# Changing a nanobody against inosine-5'-monophosphate dehydrogenase

The target, from bacterial inosine-5'-monophosphate dehydrogenase: MNVGHILKAKGADVFTLRPEVSLAEVVQVLAERRIGAIVLVDEAGRVAGIVSERDVVRVLAKFGAGVLEKPIGEAMTVKVKTCSSETAIEEVLAIMTKGRFRHLPVIDGGRLSGIVSIGDVVKTKIEEAEREAEQMREYIAAG

The starting nanobody, numbered sequentially along the chain: DVQLVESGGGLVQPGGSLRLSCAASESLSPGANLAWYRQGPGEQRELVAVILFGRLIAYADSVKGRFTISRDNAKNMVYLLMSNLRPEDTAVYYCNRLPRRPWGQGTQVTVSS

Computed backbone of the complex, before any changes:
């Protein structure tokens, strides 16, 4: 299984914002869309960063409520690790656990094509294990 | 559109306390992002307290330790408990949500001896 399988199942839609927006605008989109992370994309369509609910929590705890009105680049350092549609889900899980990332943007051909969360990866691994167990039960029952 | 109506303002002496209330015209989701703002005479409106994602509370440095934001989901209310009030807390106080909606009338708080 690779990231492409996850995107096919969940959809490839991703919400993006320009890197110049305020933290309040990020919070607005997170709440409206009920999503855990937003990818920042510049005018050229290149990924400039990712901002998650966890990032919002950390920044508010450090700087207080006034930081919401500041541009995202003033509020925090925006950093991103990415993957491709062809990346194996085991590799994605390793990247996420080692780097403590909960989300990865998916880049194909230099362009953003989706986003994958640790929840997506875990769900896929569980479903894989359940299919294997069901195939084993069916084999035993037939035999 | 959701209407937010502020109340509970008044005249209070320095060092005193006051609780502001914000009633929503429609039910707010448990995860709604809610905020109190204030605008003093000749000043820009400033954010003083927020509840984000139904659980994350933060304050402006100017009110931290003196103000407490809370909500009552059963009553569809948001509160701002203000204690140890100072003359510089004099302002019209506004309740709003994120994303911000049109401002209500606000409620005047005046801290004066």
């Amino acid at each position: 299984m690779n990231v492409g399988h996850i995107l096919k199942a969940k959809g490839a839609d991703v919400f993006t914002l320009r890197p110049e927006v305020s933290l309040a605008e990020v919070v607005q989109v997170l709440a409206e869309r009920r999503i855990g992370a937003i990818v920042l994309v510049d005018e050229a369509g290149r990924v400039a960063g990712i901002v998650s609910e966890r990032d919002v929590v950390r920044v508010l705890a450090k700087f207080g409520a006034g930081v919401l009105e500041k541009p995202i680049g003033e509020a925090m350092t925006v950093k991103v690790k990415t993957c491709s549609s062809e990346t194996a889900i085991e590799e994605v899980l390793a990247i996420m656990t080692k780097g403590r990332f909960r989300h990865l943007p998916v880049i194909d051909g230099g362009r953003l094509s989706g986003i994958v969360s640790i929840g997506d990866v875990v769900k896929t691994k569980i479903e894989e294990a359940e299919r294997e167990a069901e195939q084993m039960r069916e084999y035993i029952a037939a035999g | 559109d959701v209407q937010l109506v502020e109340s509970g303002g008044g005249l209070v002496q320095p060092g005193g306390s006051l609780r502001l209330s914000c009633a929503a015209s429609e039910s707010l989701s448990p995860g709604a992002n809610l905020a109190w703002y204030r605008q003093g005479p000749g000043e820009q409106r400033e954010l003083v307290a927020v509840i984000l994602f139904g659980r994350l509370i933060a304050y402006a440095d100017s009110v931290k330790g003196r103000f407490t934001i809370s909500r009552d989901n059963a009553k569809n209310m948001v509160y701002l408990l203000m204690s140890n009030l100072r003359p510089e807390d004099t302002a019209v106080y506004y309740c709003n949500r994120l994303p911000r909606r049109p401002w209500g009338q606000g409620t005047q708080v005046t801290v004066s001896s």

None of these binders has been made or tested; all structures and binding effects are predictions.

## Trial 1: V50P, F53N and L56P

What happens to affinity when V50P, F53N and L56P enter the binder's CDR2? Predicted affinity falls.

In the parent, here the starting design, V50 rests on target L68, F53 on target V27, L30 and E53, and L56 on target V57 and L60. The variant has no reliable pose. Asparagine gives up a large nonpolar surface, and the prolines may distort the backbone.

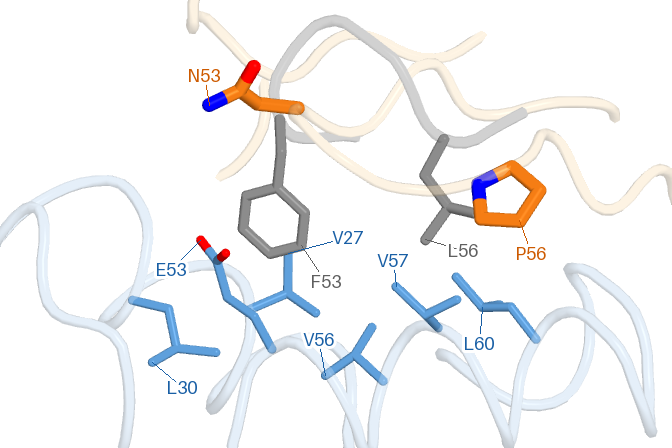
F53N and L56P laid onto the parent's pose near target V27, L30, V57 and L60, with old side chains gray, new ones orange and target residues blue. These views use one predicted model apiece and draw its polar contacts as dashes; only those that persist from model to model count as bonds in the text.

## Trial 2: F53L and Y59H

Do F53L and Y59H give the target a stronger partner than the parent? No, a weaker one is predicted.

The model cannot place this variant confidently. Leucine stays hydrophobic but may not replace the flat ring against target V27 and L30. Binder Y59 hydrogen-bonds to target A65 backbone to backbone, so histidine's effect is harder to read.

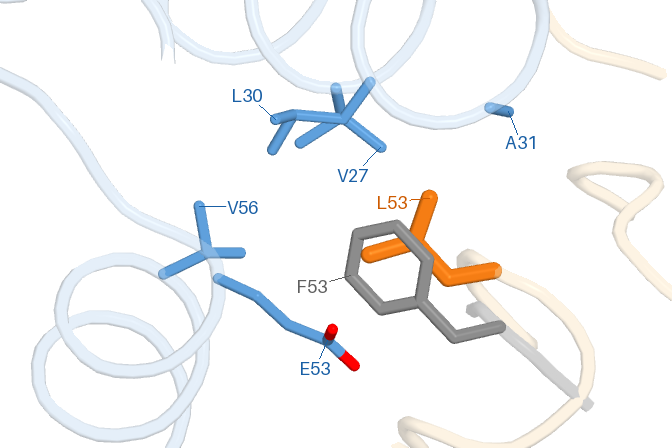
F53L beside target V27, L30 and E53.

## Trial 3: F53H, A58W and P99Q

True or false: F53H, A58W and P99Q change binding very little. False; modelled binding deteriorates.

Histidine is a smaller, more polar ring, tryptophan may crowd the spot where A58 meets target L60 and A65, and glutamine replaces a CDR3 proline lying against target Q28. With no dependable pose, their effects cannot be separated.

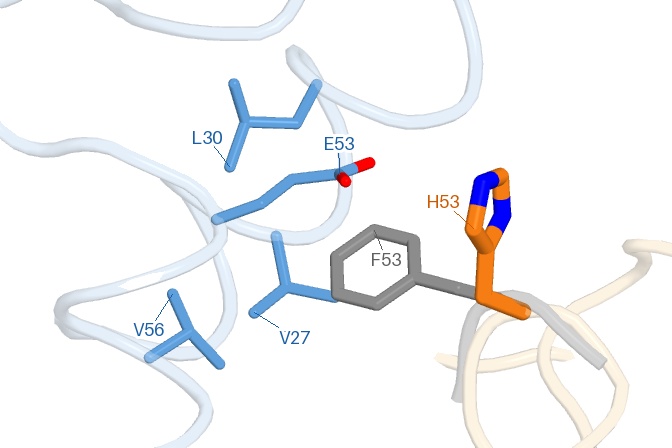
F53H laid onto the parent's pose near target V27, L30 and E53.

## Trial 4: N33D and F53Q

Would N33D and F53Q help or hurt the interaction? They are predicted to hurt.

N33, in CDR1, only grazes target V27 and A31, and aspartate brings negative charge toward a helix bearing glutamates. Glutamine puts a polar group where F53 covers nonpolar side chains. Either could explain why no convincing pose emerges.

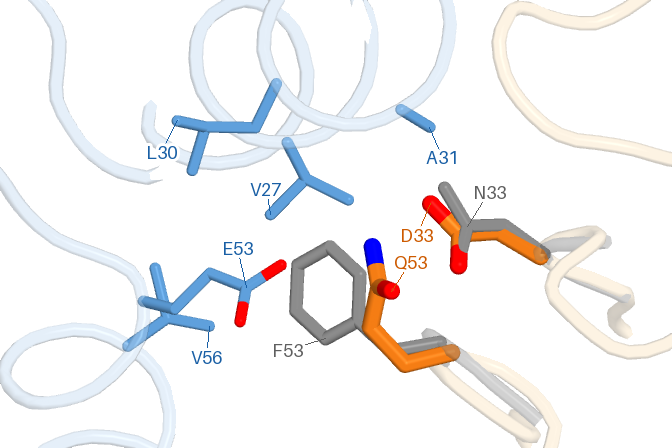
F53Q and N33D laid onto the parent's pose near target V27, L30 and A31.

## Trial 5: G31P, R97L and L98M

Should we expect G31P, R97L and L98M to boost binding? Yes, a boost is predicted.

None of the old residues touches the target steadily. Now CDR3's flexible M98 reaches target L68 and CDR1's P31 brushes target A31, while L97 makes no lasting contact. Added nonpolar contact and a stiffer CDR1 may both contribute. This variant becomes the parent.

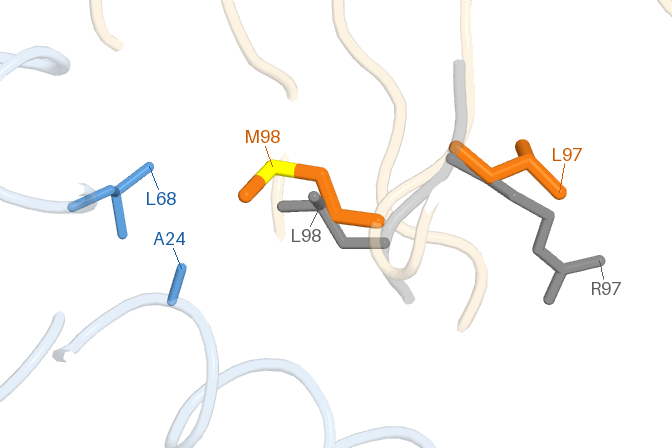
L98M and R97L with target A24 and L68.

## Trial 6: V50L and A58L

What happens to affinity when V50L and A58L are introduced? Computed affinity falls sharply.

V50 sits against target L68, and A58 against target L60 and A65. Both replacements stay hydrophobic but take more room, so crowding is a plausible reason that the pose becomes uncertain.

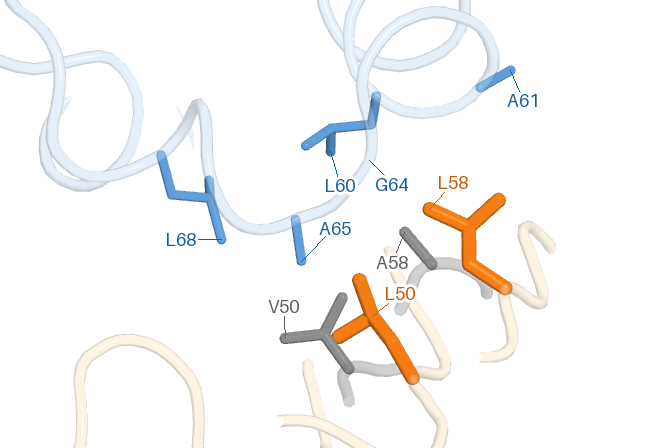
A58L and V50L near target L60, A65 and L68.

## Trial 7: A58K and Y59F

Do A58K and Y59F make a stronger partner than the parent? No, the prediction is a much weaker one.

No trustworthy pose remains. Phenylalanine can still offer the backbone hydrogen bond to target A65, so suspicion falls more on lysine, which puts a long, charged side chain beside target L60.

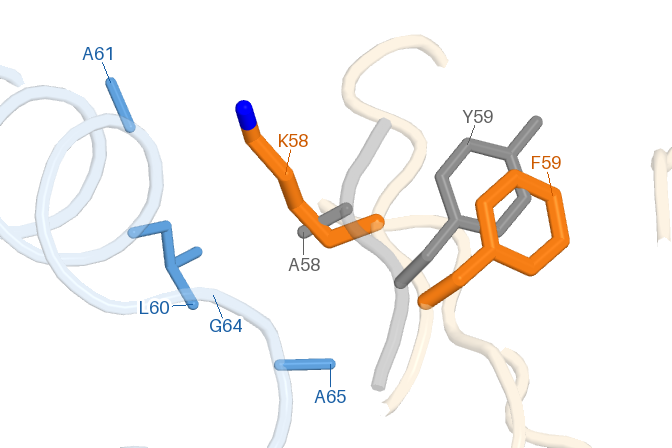
A58K and Y59F near target L60, G64 and A65.

## Trial 8: L52I and Y59N

True or false: L52I and Y59N leave binding much as it is. False; predicted binding improves.

In CDR2, I52 keeps leucine's contacts with target V27 and L60 but loses target L68. N59 preserves the backbone hydrogen bond to target A65, which therefore needs no aromatic ring. These contacts do not explain the gain. Both changes pass into the new parent.

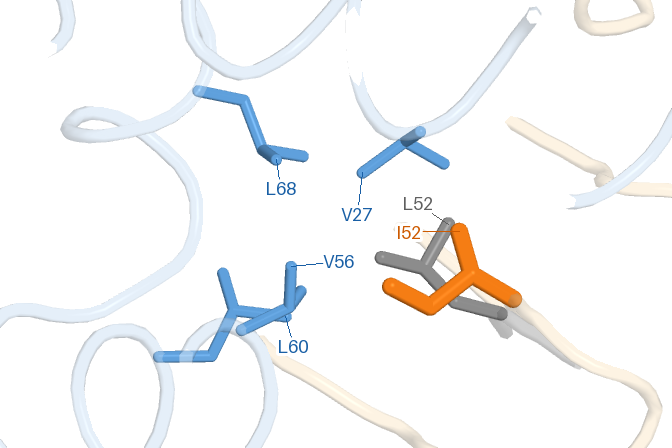
L52I among target V27, V56, L60 and L68.

## Trial 9: V50I and R100K

Would V50I and R100K help or hurt? They hurt badly in the model.

CDR3's R100, initially salt-bridged to target E69, only skims target Q28 in this parent, and lysine keeps its charge. Isoleucine adds one carbon against target L68. The loss of a credible pose hints at a tight fit around binder position 50, though lysine may share responsibility.

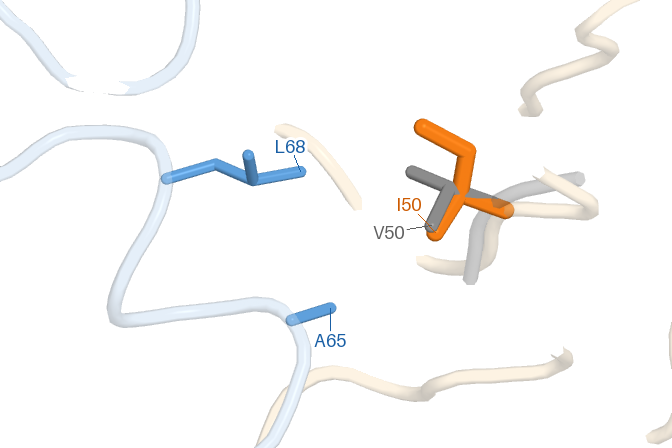
V50I beside target A65 and L68.

## Trial 10: N33L, A58L and P99K

Should we expect a boost from N33L, A58L and P99K? No, expect a decline in predicted binding.

L33 settles against target V27 and Q28, and L58 keeps target L60 and A65. K99 trades proline's contacts with target Q28 and E32 for a glancing one with target E69.

Binder I52 and M98 pick up target L68, but framework L47 loses it, binder L56 leaves target V57, and N59's hydrogen bond to target A65 disappears. The interface seems to shift at a net cost. Since A58L can hold a pose, V50L looks the likelier problem in trial 6.

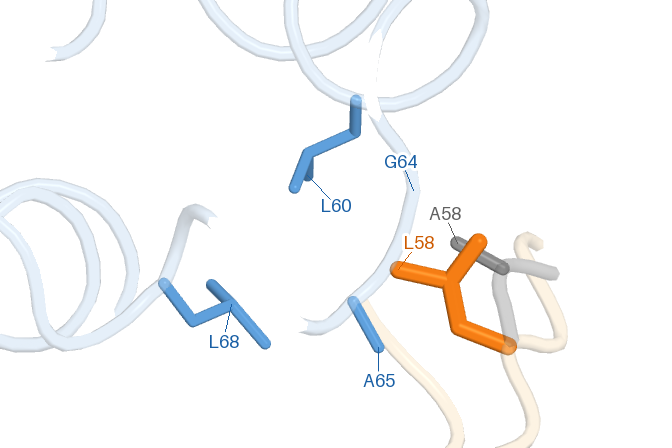
A58L near target L60, A65 and L68.

## Trial 11: P31G, F53Y and L56V

What do P31G, F53Y and L56V do to affinity? Predicted affinity drops steeply.

The variant finds no secure pose. Glycine loosens CDR1 near target A31, and valine shortens the side chain lying on target V57 and L60. Tyrosine adds a hydroxyl where F53 nestles among target V27, L30, E53 and V56, possibly burying it without a partner.

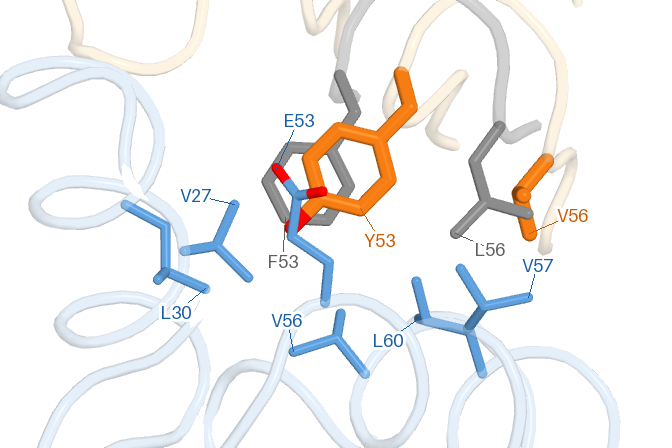
F53Y and L56V near target V27, L30, V57 and L60.

## Trial 12: R55S and P99A

Do R55S and P99A give the target a stronger partner? Yes, a much stronger one is predicted.

CDR2's R55, initially salt-bridged to target E53, hardly reaches it in the parent, while P99 lies against target Q28 and E32. Neither replacement makes steady contact.

The gains come elsewhere: binder P31 packs against target A31, N33 hydrogen-bonds to target Q28, and L47 forms a backbone hydrogen bond with target E69. Binder I52 and L56 let go of target L60. Smaller side chains may let the binder settle differently, though neither change can be credited alone. This variant is the new parent.

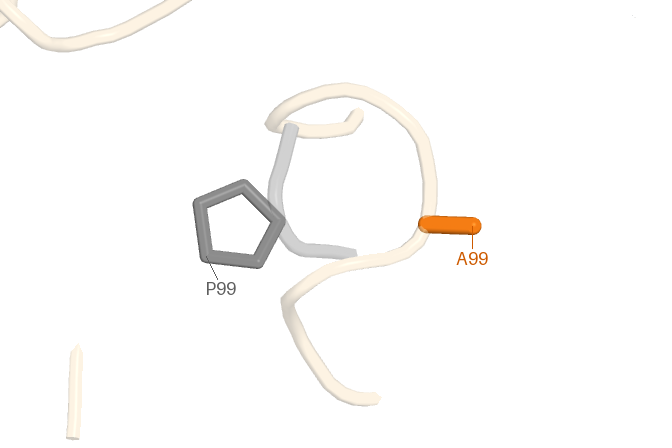
P99A, with the old binder laid onto the new pose and no target residue close enough to draw.

## Trial 13: N33Y, V50F and F53G

True or false: N33Y, V50F and F53G barely alter binding. False; computed binding deteriorates greatly.

Tyrosine replaces the amide bonded to target Q28, phenylalanine adds bulk against target L68, and glycine strips away the ring covering target V27 and L30. Any of these could account for the absence of a reliable pose.

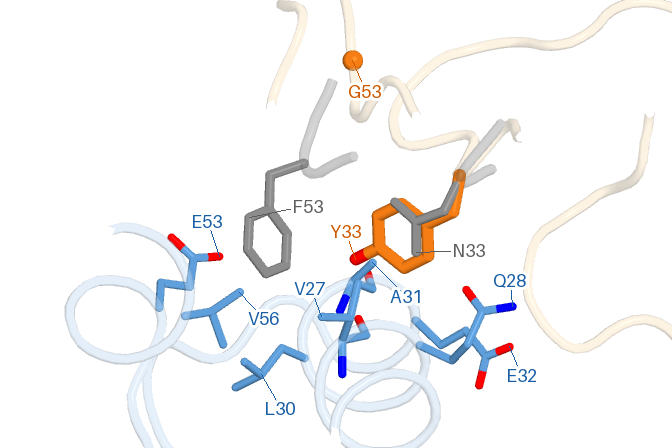
N33Y and F53G laid onto the parent's pose near target V27, Q28, L30 and E53.

## Trial 14: N33G, L56V and L97I

Would N33G, L56V and L97I help or hurt? The prediction is that they hurt.

G33 still hydrogen-bonds to target Q28, through backbone, and binder V56 keeps target V57. I97, however, loses the backbone hydrogen bond that L97 makes to target Q28 in the parent.

Binder I52 gains target L60 and F53 gains target V57, but L47 loses its bond to target E69, and R100 loses both target Q28 and a salt bridge to target E32. The polar losses probably outweigh the extra packing. That L56V retains a pose here points toward F53Y in trial 11.

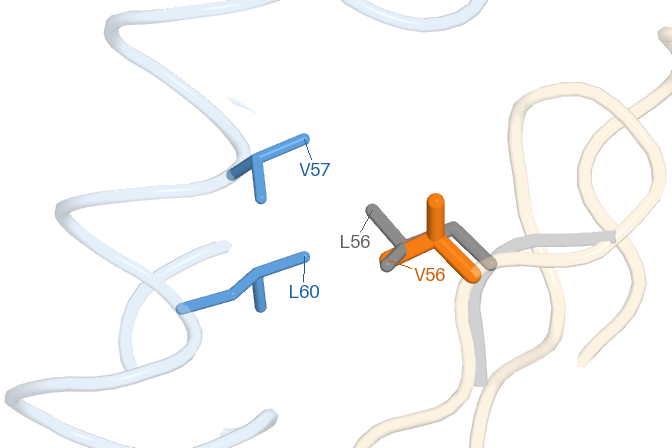
L56V beside target V57 and L60.

## Trial 15: I52P, F53R and A58V

Should we expect I52P, F53R and A58V to boost binding? No, a large decline is predicted.

Proline may bend CDR2 where I52 meets target V27, and valine adds branching against target L60 and A65. Arginine could in principle pair with target E53, but it suits the neighboring nonpolar residues poorly. The model settles on no clear pose.

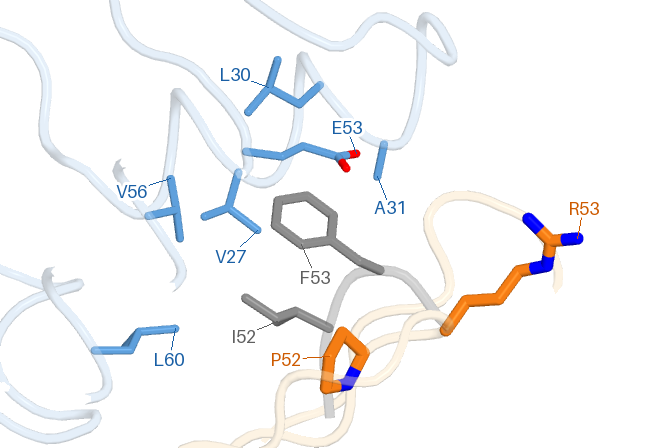
F53R and I52P laid onto the parent's pose near target V27, L30 and E53.

## Trial 16: V50Y, I52S and F53Y

What happens to affinity with V50Y, I52S and F53Y? Modelled affinity falls a long way.

Each change brings a hydroxyl to a largely nonpolar contact: binder position 50 with target L68, 52 with target V27, and 53 with target V27, L30 and V56. Added polarity, with extra bulk at 50, may be why the pose is unresolved.

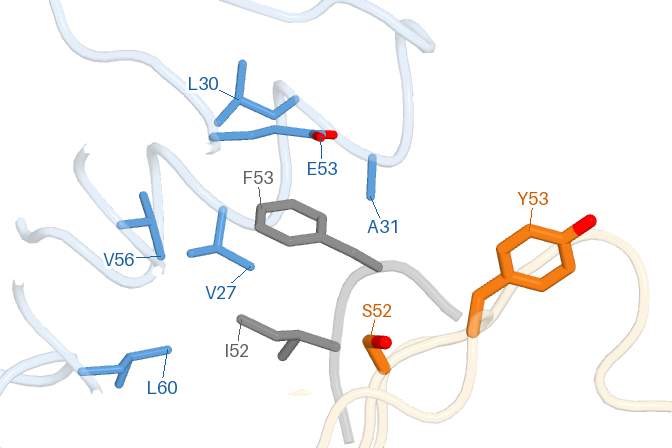
F53Y and I52S laid onto the parent's pose near target V27, L30 and V56.

## What this target wants from a binder

The best design comes from trial 12 and carries G31P, L52I, R55S, Y59N, R97L, L98M and P99A. It has a confidently modelled interface and is predicted to bind far better than the start.

Its sequence is: DVQLVESGGGLVQPGGSLRLSCAASESLSPPANLAWYRQGPGEQRELVAVIIFGSLIANADSVKGRFTISRDNAKNMVYLLMSNLRPEDTAVYYCNLMARRPWGQGTQVTVSS

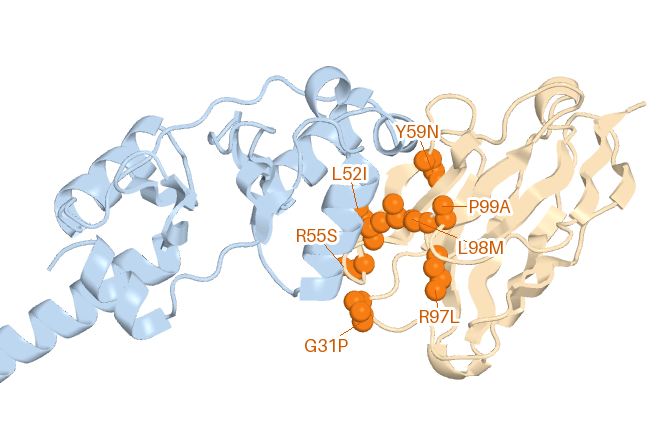
The final complex, with the target pale blue, the binder pale orange and side chains that differ from the start as orange spheres.

The predictions favor a closely fitted hydrophobic center against the target's helices. Binder F53 covers target V27, L30, E53 and V56, while compact V50 meets target L68. Every variant altering either position fares worse and lacks a reliable pose, although each carries other changes too. Nonpolar binder residues complete the patch: L47 on target A65 and L68, I52 on V27, L56 on V57, A58 on L60 and A65, M98 on A24 and V27, and P31 on A31.

Around that center, the predictions favor polar links. Binder N33 and L97 hydrogen-bond to target Q28, N59 to A65 and L47 to E69, the last three through backbone. Positively charged R100 pairs with target E25 and E32, and small side chains suit binder positions 55 and 99.

They argue against replacing F53 or V50, enlarging A58, putting proline or polar groups at CDR2's hydrophobic contacts, and gaining packing at the expense of the surrounding hydrogen bonds.